# Reading a Three-Helix Binder Against a Bacterial DNA-Binding Domain

The surface covered here has two characters. One part is basic and aromatic: Arg39, Lys43 and Arg47 lie along a helix, near Tyr28, Tyr35 and Tyr37. The other is greasy, built from Leu24 and Leu27 and from a second helix carrying Leu210, Leu213 and Phe217. Both belong to the restriction endonuclease type II NgoFVII C-terminal B3-like DNA-binding domain-containing protein, a bacterial protein.

Target sequence: MFFENQSNNQQGDYQNFLEIVGSLSNLYSDSKTPYLYYRIAEKLFCRAFKADDLSRGDVSIDAKKGLIGIGLKTFLANNNKTFQKIAEFNNDRELYIGLSNKKLIEKVANLRNARIQFAKKTYQTQSSIYHCVLREESKFKIFESNMDKIAINNIQHIKINAKKNVIKFDDDINDYSFSLSKSTLSKRFDSTNPSLILDEFDINILKDPLLTLQECFTQEKIFLTDTKIKQTVYLPLYSKNMEVFEKSGLNQWNAKGRVRHANEIYIPVPIVIHNNFPNFFPSRDMPFSLKLPNGKIMKSKMCQDSSKALMSYSNKELGQWLLRDVLELPEGELLTYAKLQFLGIDSVRIDKINDLEFEINFAKVGSYETFKETYL

The binder is a 72-residue minibinder with three helices. In its starting model, helix 2 lies over the basic and aromatic part, while helix 3 covers the greasy one.

Starting binder: HIDEEEKKELEKILNEEIKYIRKKLANDPELAEIFIEILKETKKINPERFIEGVPVIVFLVELYVKREKKKQ

This is the structural model for those sequences.
């Protein structure tokens, strides 16, 4: 699917990175099975294939290259038919608690499908796949499969294990499992078909990594040049009490009494952000570039008293992208916290590249609160 | 098994190494984050091995630095 269409050099780089990281598995334990932490897998994939790293956005895909979205998985090969988590709905329990098993599974499938569609709209992808690194004794194996929406009309074989609170079902394409206690949806990844194993690499786990590296790389010291350090802030799309007020800058408020276009919105910037990061954003009304998750550049500015508003420089571009293109809200419809929760997001992440260039990504539920507790 | 004082000491070590790694690899922040995630995961899974892993990661950072200087 994806891996076999990459250049031989990129495939080779990926193999080398996996071999290096896998060789360091003894830092974690004395296992014969090489370890690969999923966050490392994401970074190695993006580095090797020159893919866009979307893991900061906390959406259903971890990377993209061209029009292909990639969900990255790493797991033990075991019997080659394992269930692996593909989505979590802890913050959506009120949407399905109390429904019959069939209606609950249909609601969960709709939530999953909406998140897949949201990622496609947000990142401008046409298709998505899972890229998996299977771990077994002394080896990594590359396995890929499609990231299918659940065919809701084909949901069948609903079976509950009431004592364990797990519902299994299929849609004639894939097998799924939903844990009621964990609010997690899993899909079976079946790698028993050898044609789905795209490559495999022997991994030599170093018994004593420090000693081995010293023997290979002794004696010379070289000095580095200086570089920049990237900064990040999070902006909530909600107010206290987990609400998006009707008169929020994200909704179509009537500024200064004039009637404004439905797309004239702003993302509120809490003053505490400016107090703790006073030089992060440019001065009020100074234009800067904001790279959207789809790769497009939006000319933007800080505006209003105390720079409390992040806006597109064109009054309508932000609203067109955020409300209409990504969230698919019709004009006149209010953005609500329930809509954000349905999509699994509550905030945006702003990365500063330099004084005039920034990136914006969506962030999962809870991201701003974690940021606030850590840095504000 | 480690106690709360040991946990605080390991967190202090981790934070110091994060600062070091980011400074040394400021030209390649993607690589810096890879090494940092390795250290964080080591500390989480096996705190005793975290102590042994710090010198390994520091050594890899210094080797990368040496290699990049030779290209100049």

Structures and binding verdicts alike are computed, the verdicts from scores of predicted interfaces; nothing here is measured. Each variant is compared with the baseline, meaning the best-ranked design so far.

## The far end of helix 3 and the Arg47 corner

The first variant carries p.Arg67Ala and p.Lys69Ser, both late in binder helix 3. It ranks worse than the starting design, which stays the baseline. Before the swaps, Arg67 only grazes target Ile222 and Lys69 has no lasting contact. Afterwards, neither new side chain is placed reliably in the model. Contacts this slight do not explain the drop.

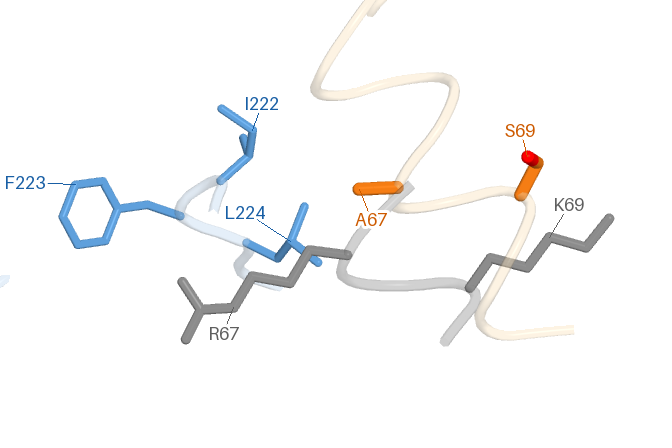
Binder swaps p.Arg67Ala and p.Lys69Ser near target Ile222, Phe223 and Leu224, with old side chains gray, new ones orange and target residues blue. The close-ups each come from a single predicted structure, whose polar contacts are dashed; the text goes by what most predictions agree on, which may be fewer bonds.

The next variant combines p.Asn15Lys in helix 1 with p.Glu30Gln at the start of helix 2. It scores above the baseline and replaces it. Residue 15 touches nothing on the target in either form. Glu30 packs against target Arg47 and forms a salt bridge with it; Gln30 keeps the packing but loses the charge pair. Perhaps that loss is tolerable because binder Asp28 still pairs with Arg47. Elsewhere, Leu31 gains contact with target Phe17 and Ile45 with Tyr28, while Val56 leaves Leu27. The two swaps cannot be credited separately.

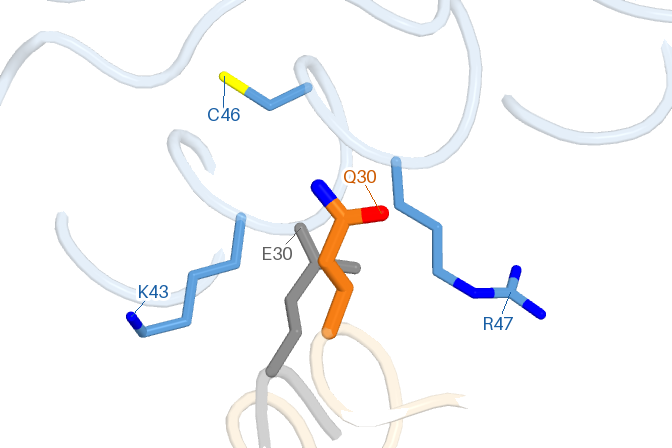
Binder swap p.Glu30Gln beside target Lys43, Cys46 and Arg47.

## The tyrosine cluster and the Asn26 edge

A single swap follows, p.Glu41Phe, in the middle of helix 2. The variant is expected to be a weaker binder, so the baseline stands. Glu41 packs among target Tyr28, Tyr35 and Tyr37 and hydrogen-bonds to Tyr35. Phe41 still packs on all three tyrosines, but its side chain cannot hydrogen-bond, which probably accounts for at least part of the loss. Ile45 also gives up its contact with Tyr35.

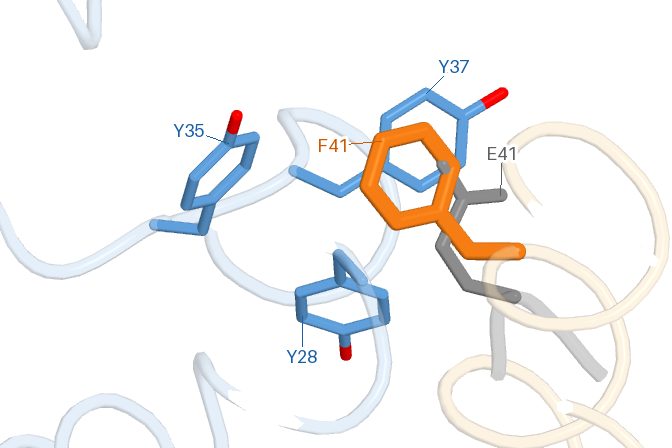
Binder swap p.Glu41Phe among target Tyr28, Tyr35 and Tyr37.

At the start of helix 3, p.Arg49Gln is tried alone. Computed binding goes down by a large margin, and the variant is dropped. Arg49 is a busy residue: it hydrogen-bonds to the backbone and side chain of target Asn26, packs on Leu27 and Ser29, and forms a salt bridge with Asp30. Gln49 has no dependable position in the model. Glutamine is neutral, so it cannot restore the charge pair, a likely part of the cost.

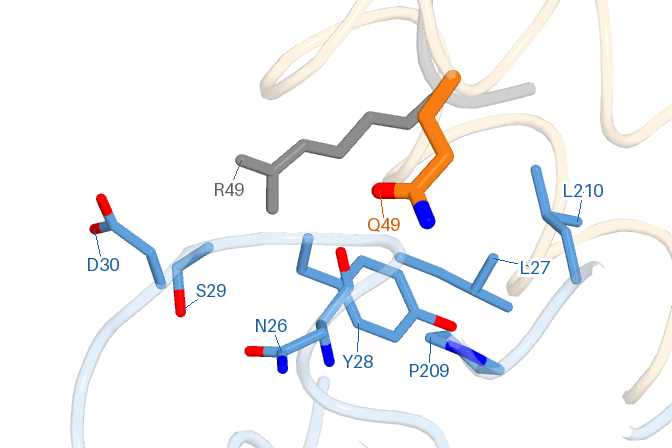
Binder swap p.Arg49Gln near target residues Asn26 to Asp30, Pro209 and Leu210.

The next variant pairs p.Glu41Phe with p.Asn46Phe, in the loop between helices 2 and 3. It ranks far worse than the baseline, which is kept. The Asn46 side chain hydrogen-bonds to the backbone of target Tyr28 and packs on that residue. In the variant, neither phenylalanine is placed with confidence. Since p.Glu41Phe alone produces a smaller drop from this same baseline, p.Asn46Phe appears to add harm, plausibly because phenylalanine cannot replace the polar side chain's hydrogen bond.

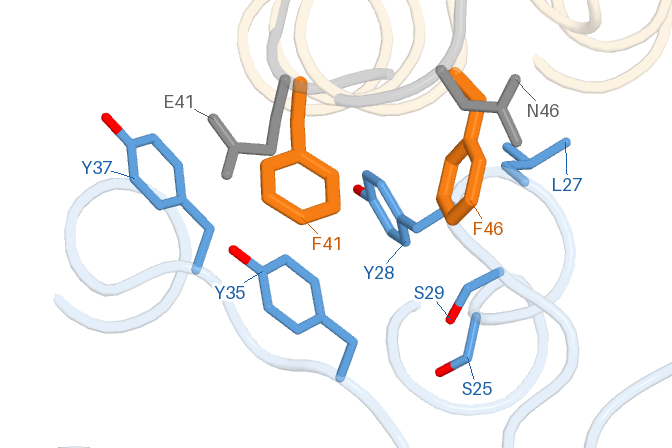
Binder swaps p.Glu41Phe and p.Asn46Phe near target Ser25, Tyr28, Tyr35 and Tyr37, with the variant laid onto the earlier design's pose.

## Back to Arg47, then across to Leu27

Position 30 returns in a variant with p.Arg22Lys in helix 1 and p.Gln30Asp in helix 2. It scores below the baseline and is not carried forward. Arg22 brushes target Thr227, a touch Lys22 loses. Gln30 packs on Arg47, whereas Asp30 makes no steady contact there despite its opposite charge; its shorter side chain may be the reason. The pose also shifts: Glu33 gains a salt bridge with Lys43, but Leu31 loses Phe17. The swaps' effects remain entangled.

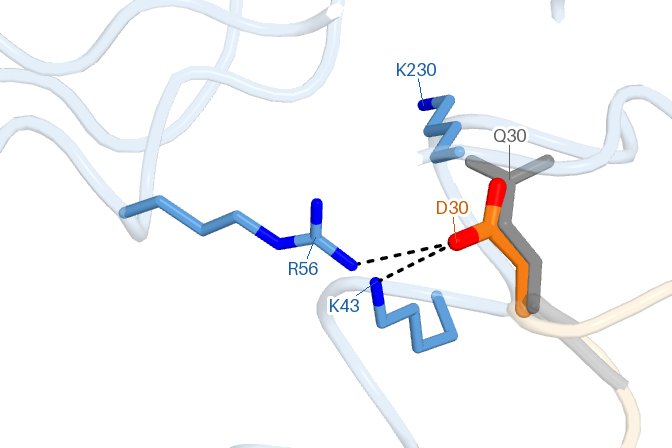
Binder swap p.Gln30Asp near target Lys43, Arg56 and Lys230, with the old binder laid onto the new pose.

Next come p.Thr42Ile in helix 2 and p.Glu62Lys in helix 3. Together they rank better and form the new baseline. Residue 42 packs on target Leu27 and Tyr28 before and after, and residue 62 grazes Phe217 in both forms. Isoleucine is the greasier side chain, which may suit this pocket better than threonine. As the pose shifts, Val56 gains Leu24 and Leu27, while Glu37 loses Ile40 and Arg49 loses Ser29. No test separates the two swaps.

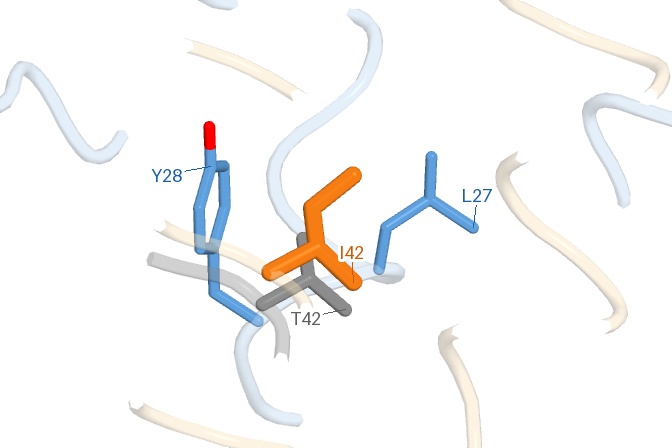
Binder swap p.Thr42Ile against target Leu27 and Tyr28.

## Lys43 and the rim of the tyrosines

Four swaps arrive together: p.Tyr20Arg in helix 1, p.Glu33Gln and p.Glu37Ile in helix 2, and p.Leu60His in helix 3. This variant is expected to be a far weaker binder, and the baseline is unchanged. Binder Tyr20 has no steady contact, but Glu33 and Glu37 both pack on target Lys43, and Leu60 packs on target Ile20. None of the replacements is confidently placed. Removing two negative charges beside a lysine is a plausible contributor, though the blame cannot be divided.

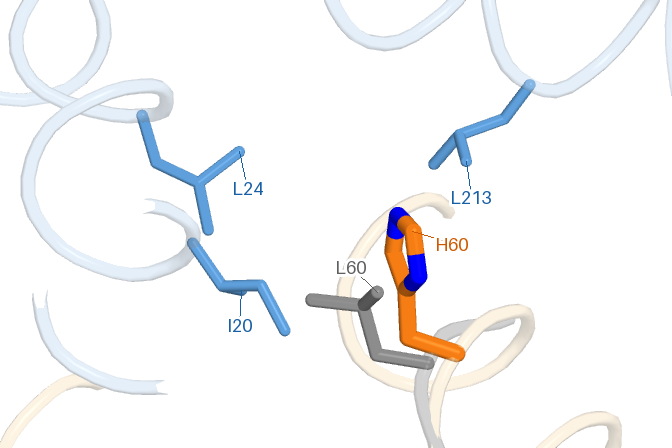
Binder swap p.Leu60His near target Ile20, Leu24 and Leu213, with the variant laid onto the earlier design's pose.

Near the end of helix 2, p.Ile45Val is tested alone. Computed binding goes up, and the swap is carried forward. Ile45 packs on target Tyr28 and Tyr35; Val45 merely skims them. Meanwhile the Asn46 side chain gains a hydrogen bond to the backbone of Leu27. The smaller valine may leave room for that neighbor to settle, an inference that would reconcile less packing with a better rank.

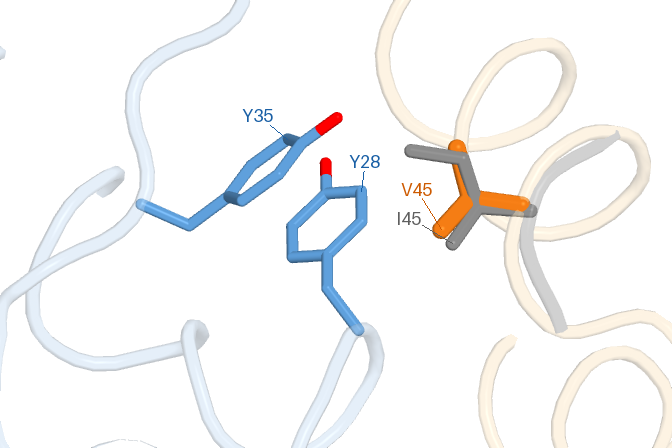
Binder swap p.Ile45Val near target Tyr28 and Tyr35, with the old binder laid onto the new pose.

## Along helix 3, and Lys43 again

Two helix 3 swaps, p.Pro55Gln and p.Glu68Met, make up the next variant. It scores above its predecessor and becomes the baseline. Residue 55 packs on target Leu210 in both forms, and residue 68 has no steady contact in either. The pose shifts, leaving Glu52 close to the like-charged Asp208 and costing Leu60 its contact with Ile20. These contacts do not explain the gain.

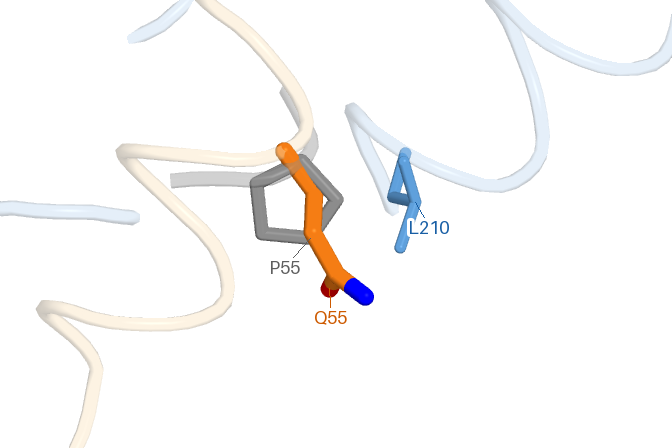
Binder swap p.Pro55Gln against target Leu210.

Position 49 is revisited with p.Arg49Leu, alongside p.Lys66His farther down helix 3. The variant ranks far worse, so the baseline holds. Arg49 now hydrogen-bonds to the Asn26 backbone and packs on Leu27; Leu49 retains only the packing. His66 lightly touches target Glu220, and in the shifted pose Leu31 loses Arg47. Loss of positive charge at position 49 is a reasonable suspect, as it was with glutamine, but p.Lys66His is not ruled out.

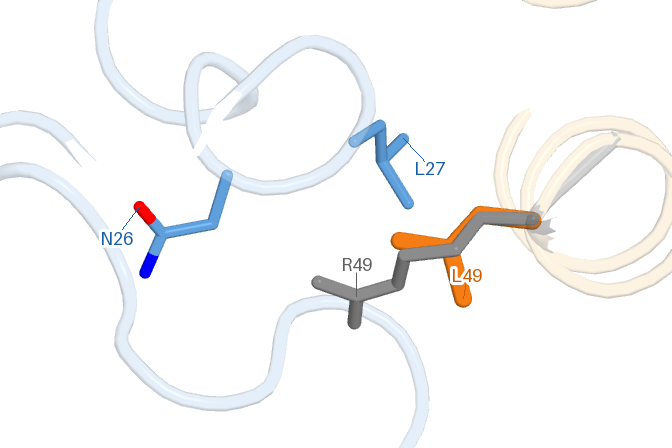
Binder swap p.Arg49Leu near target Asn26 and Leu27, with the old binder laid onto the new pose.

The following variant has p.Ile34Asn in helix 2 and p.Gln55Arg in helix 3. Computed binding goes down sharply, and neither swap is kept. Ile34 packs on target Lys43, Leu44 and Arg47, while Asn34 just brushes Lys43. Arg55 still packs on Leu210. A smaller, polar asparagine probably fills this site poorly. In the shifted pose, Glu37 gains a hydrogen bond to Tyr37 and a salt bridge with Arg39, and Arg49 packs on Asn26. Against that, Asp28 and Gln30 both lose Arg47, and Leu31 loses Phe17.

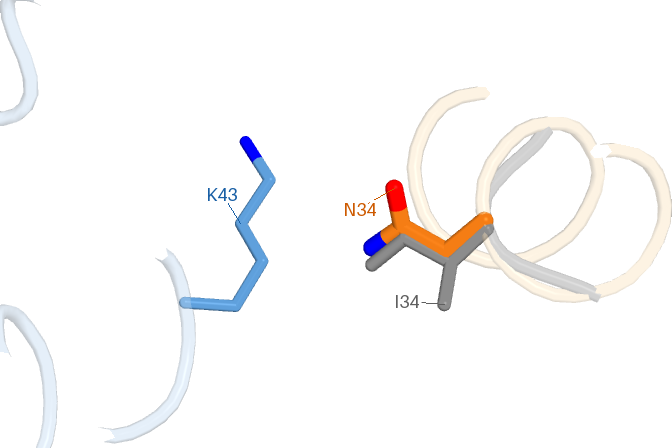
Binder swap p.Ile34Asn near target Lys43, with the old binder laid onto the new pose.

## The 223–226 loop and the Phe17 contact

Another four-part variant brings p.His1Gly at the binder's start, with p.Arg49Lys, p.Leu63Gln and p.Arg67Glu in helix 3. It is expected to be a stronger binder and becomes the baseline. Residue 1 has no steady contact in either form. Lys49 loses the hydrogen bond to Asn26 but keeps Leu27 and its positive charge. Gln63 stays on Phe217 and trades Phe223 for Leu224.

The largest change in contacts is at position 67. Arg67 barely meets target Thr225 and Asp226, whereas Glu67 packs on Phe223, Leu224 and Thr225, and its side chain hydrogen-bonds to the backbone of Leu224 and Thr225 and to the Thr225 side chain. Those new polar contacts may well help, though no variant isolates them. Nearby, Tyr64 gains Leu224 and Thr225, and Leu60 exchanges Leu213 for Phe217. Gln55 loses Leu210, and Val56 loses Leu213.

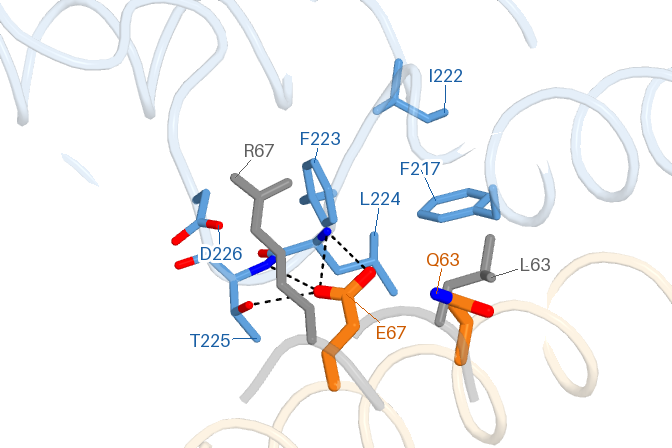
Binder swaps p.Arg67Glu and p.Leu63Gln near target Phe217 and residues Ile222 to Asp226.

The next pair is p.Leu31Phe in helix 2 and p.Tyr64Asn in helix 3. The variant scores far below the baseline, which remains in place. Leu31 packs on target Phe17 and Arg47; Phe31 keeps only Phe17. Tyr64 packs on Leu224 and Thr225, but Asn64 has no steady contact, as might be expected of a smaller, non-aromatic side chain. Leu60 and Gln63 also lose Leu224, and Glu67 loses Phe223. Lys49 regains a hydrogen bond to the Asn26 backbone and Val56 a contact with Leu27, yet the rank still falls. The two swaps' shares are unknown.

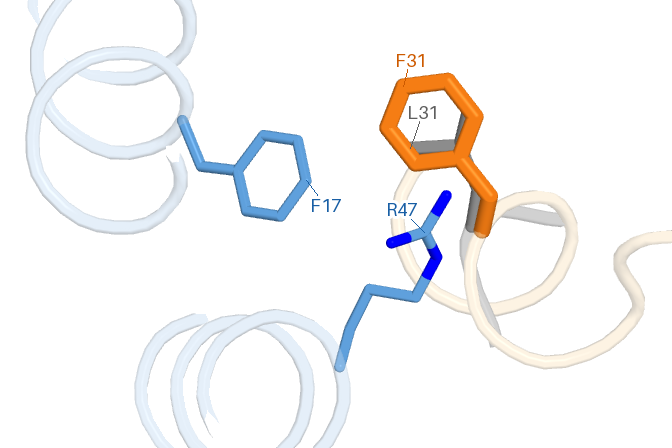
Binder swap p.Leu31Phe near target Phe17 and Arg47, with the old binder laid onto the new pose.

The best-ranked design is therefore the variant that introduced Glu67, which is predicted to bind far better than the starting design.

Final binder: GIDEEEKKELEKILKEEIKYIRKKLANDPQLAEIFIEILKEIKKVNPEKFIEGVQVIVFLVKQYVKEMKKKQ

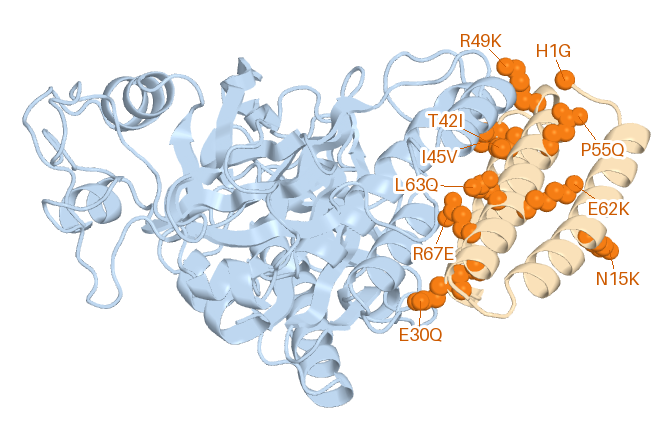
The whole final complex, with the target pale blue, the binder pale orange, and side chains that differ from the start shown as orange spheres.

## What this target wants from a binder

Over the basic helix, the predictions favor acidic side chains mixed with greasy ones. Asp28 pairs with target Arg47, Glu33 and Glu37 sit by Lys43, and Ile34 and Leu31 supply packing. Position 30 does better with glutamine than with glutamate or aspartate, although other swaps came along each time.

Among the tyrosines, position 41 favors glutamate, which packs and hydrogen-bonds; phenylalanine only packs. Isoleucine at 42 appears suitable, valine at 45 is favored over isoleucine, and asparagine at 46 offers a hydrogen bond that phenylalanine lacks.

Position 49 seems to need a positive charge: arginine and lysine both appear in favored designs, while the glutamine and leucine variants fall far behind. Farther along helix 3, Val56, Phe59 and Leu60 provide greasy contacts with Leu24, Leu210, Leu213, Phe217 and Leu224. Tyr64 and Glu67 engage the loop around Thr225, and Lys70 and Lys71 pair with Glu220 and Asp226.

What the predictions disfavor is giving up polar or charged partners for bulk alone, or placing small polar side chains where greasy packing is needed. Where swaps traveled together, these remain leads to test one at a time.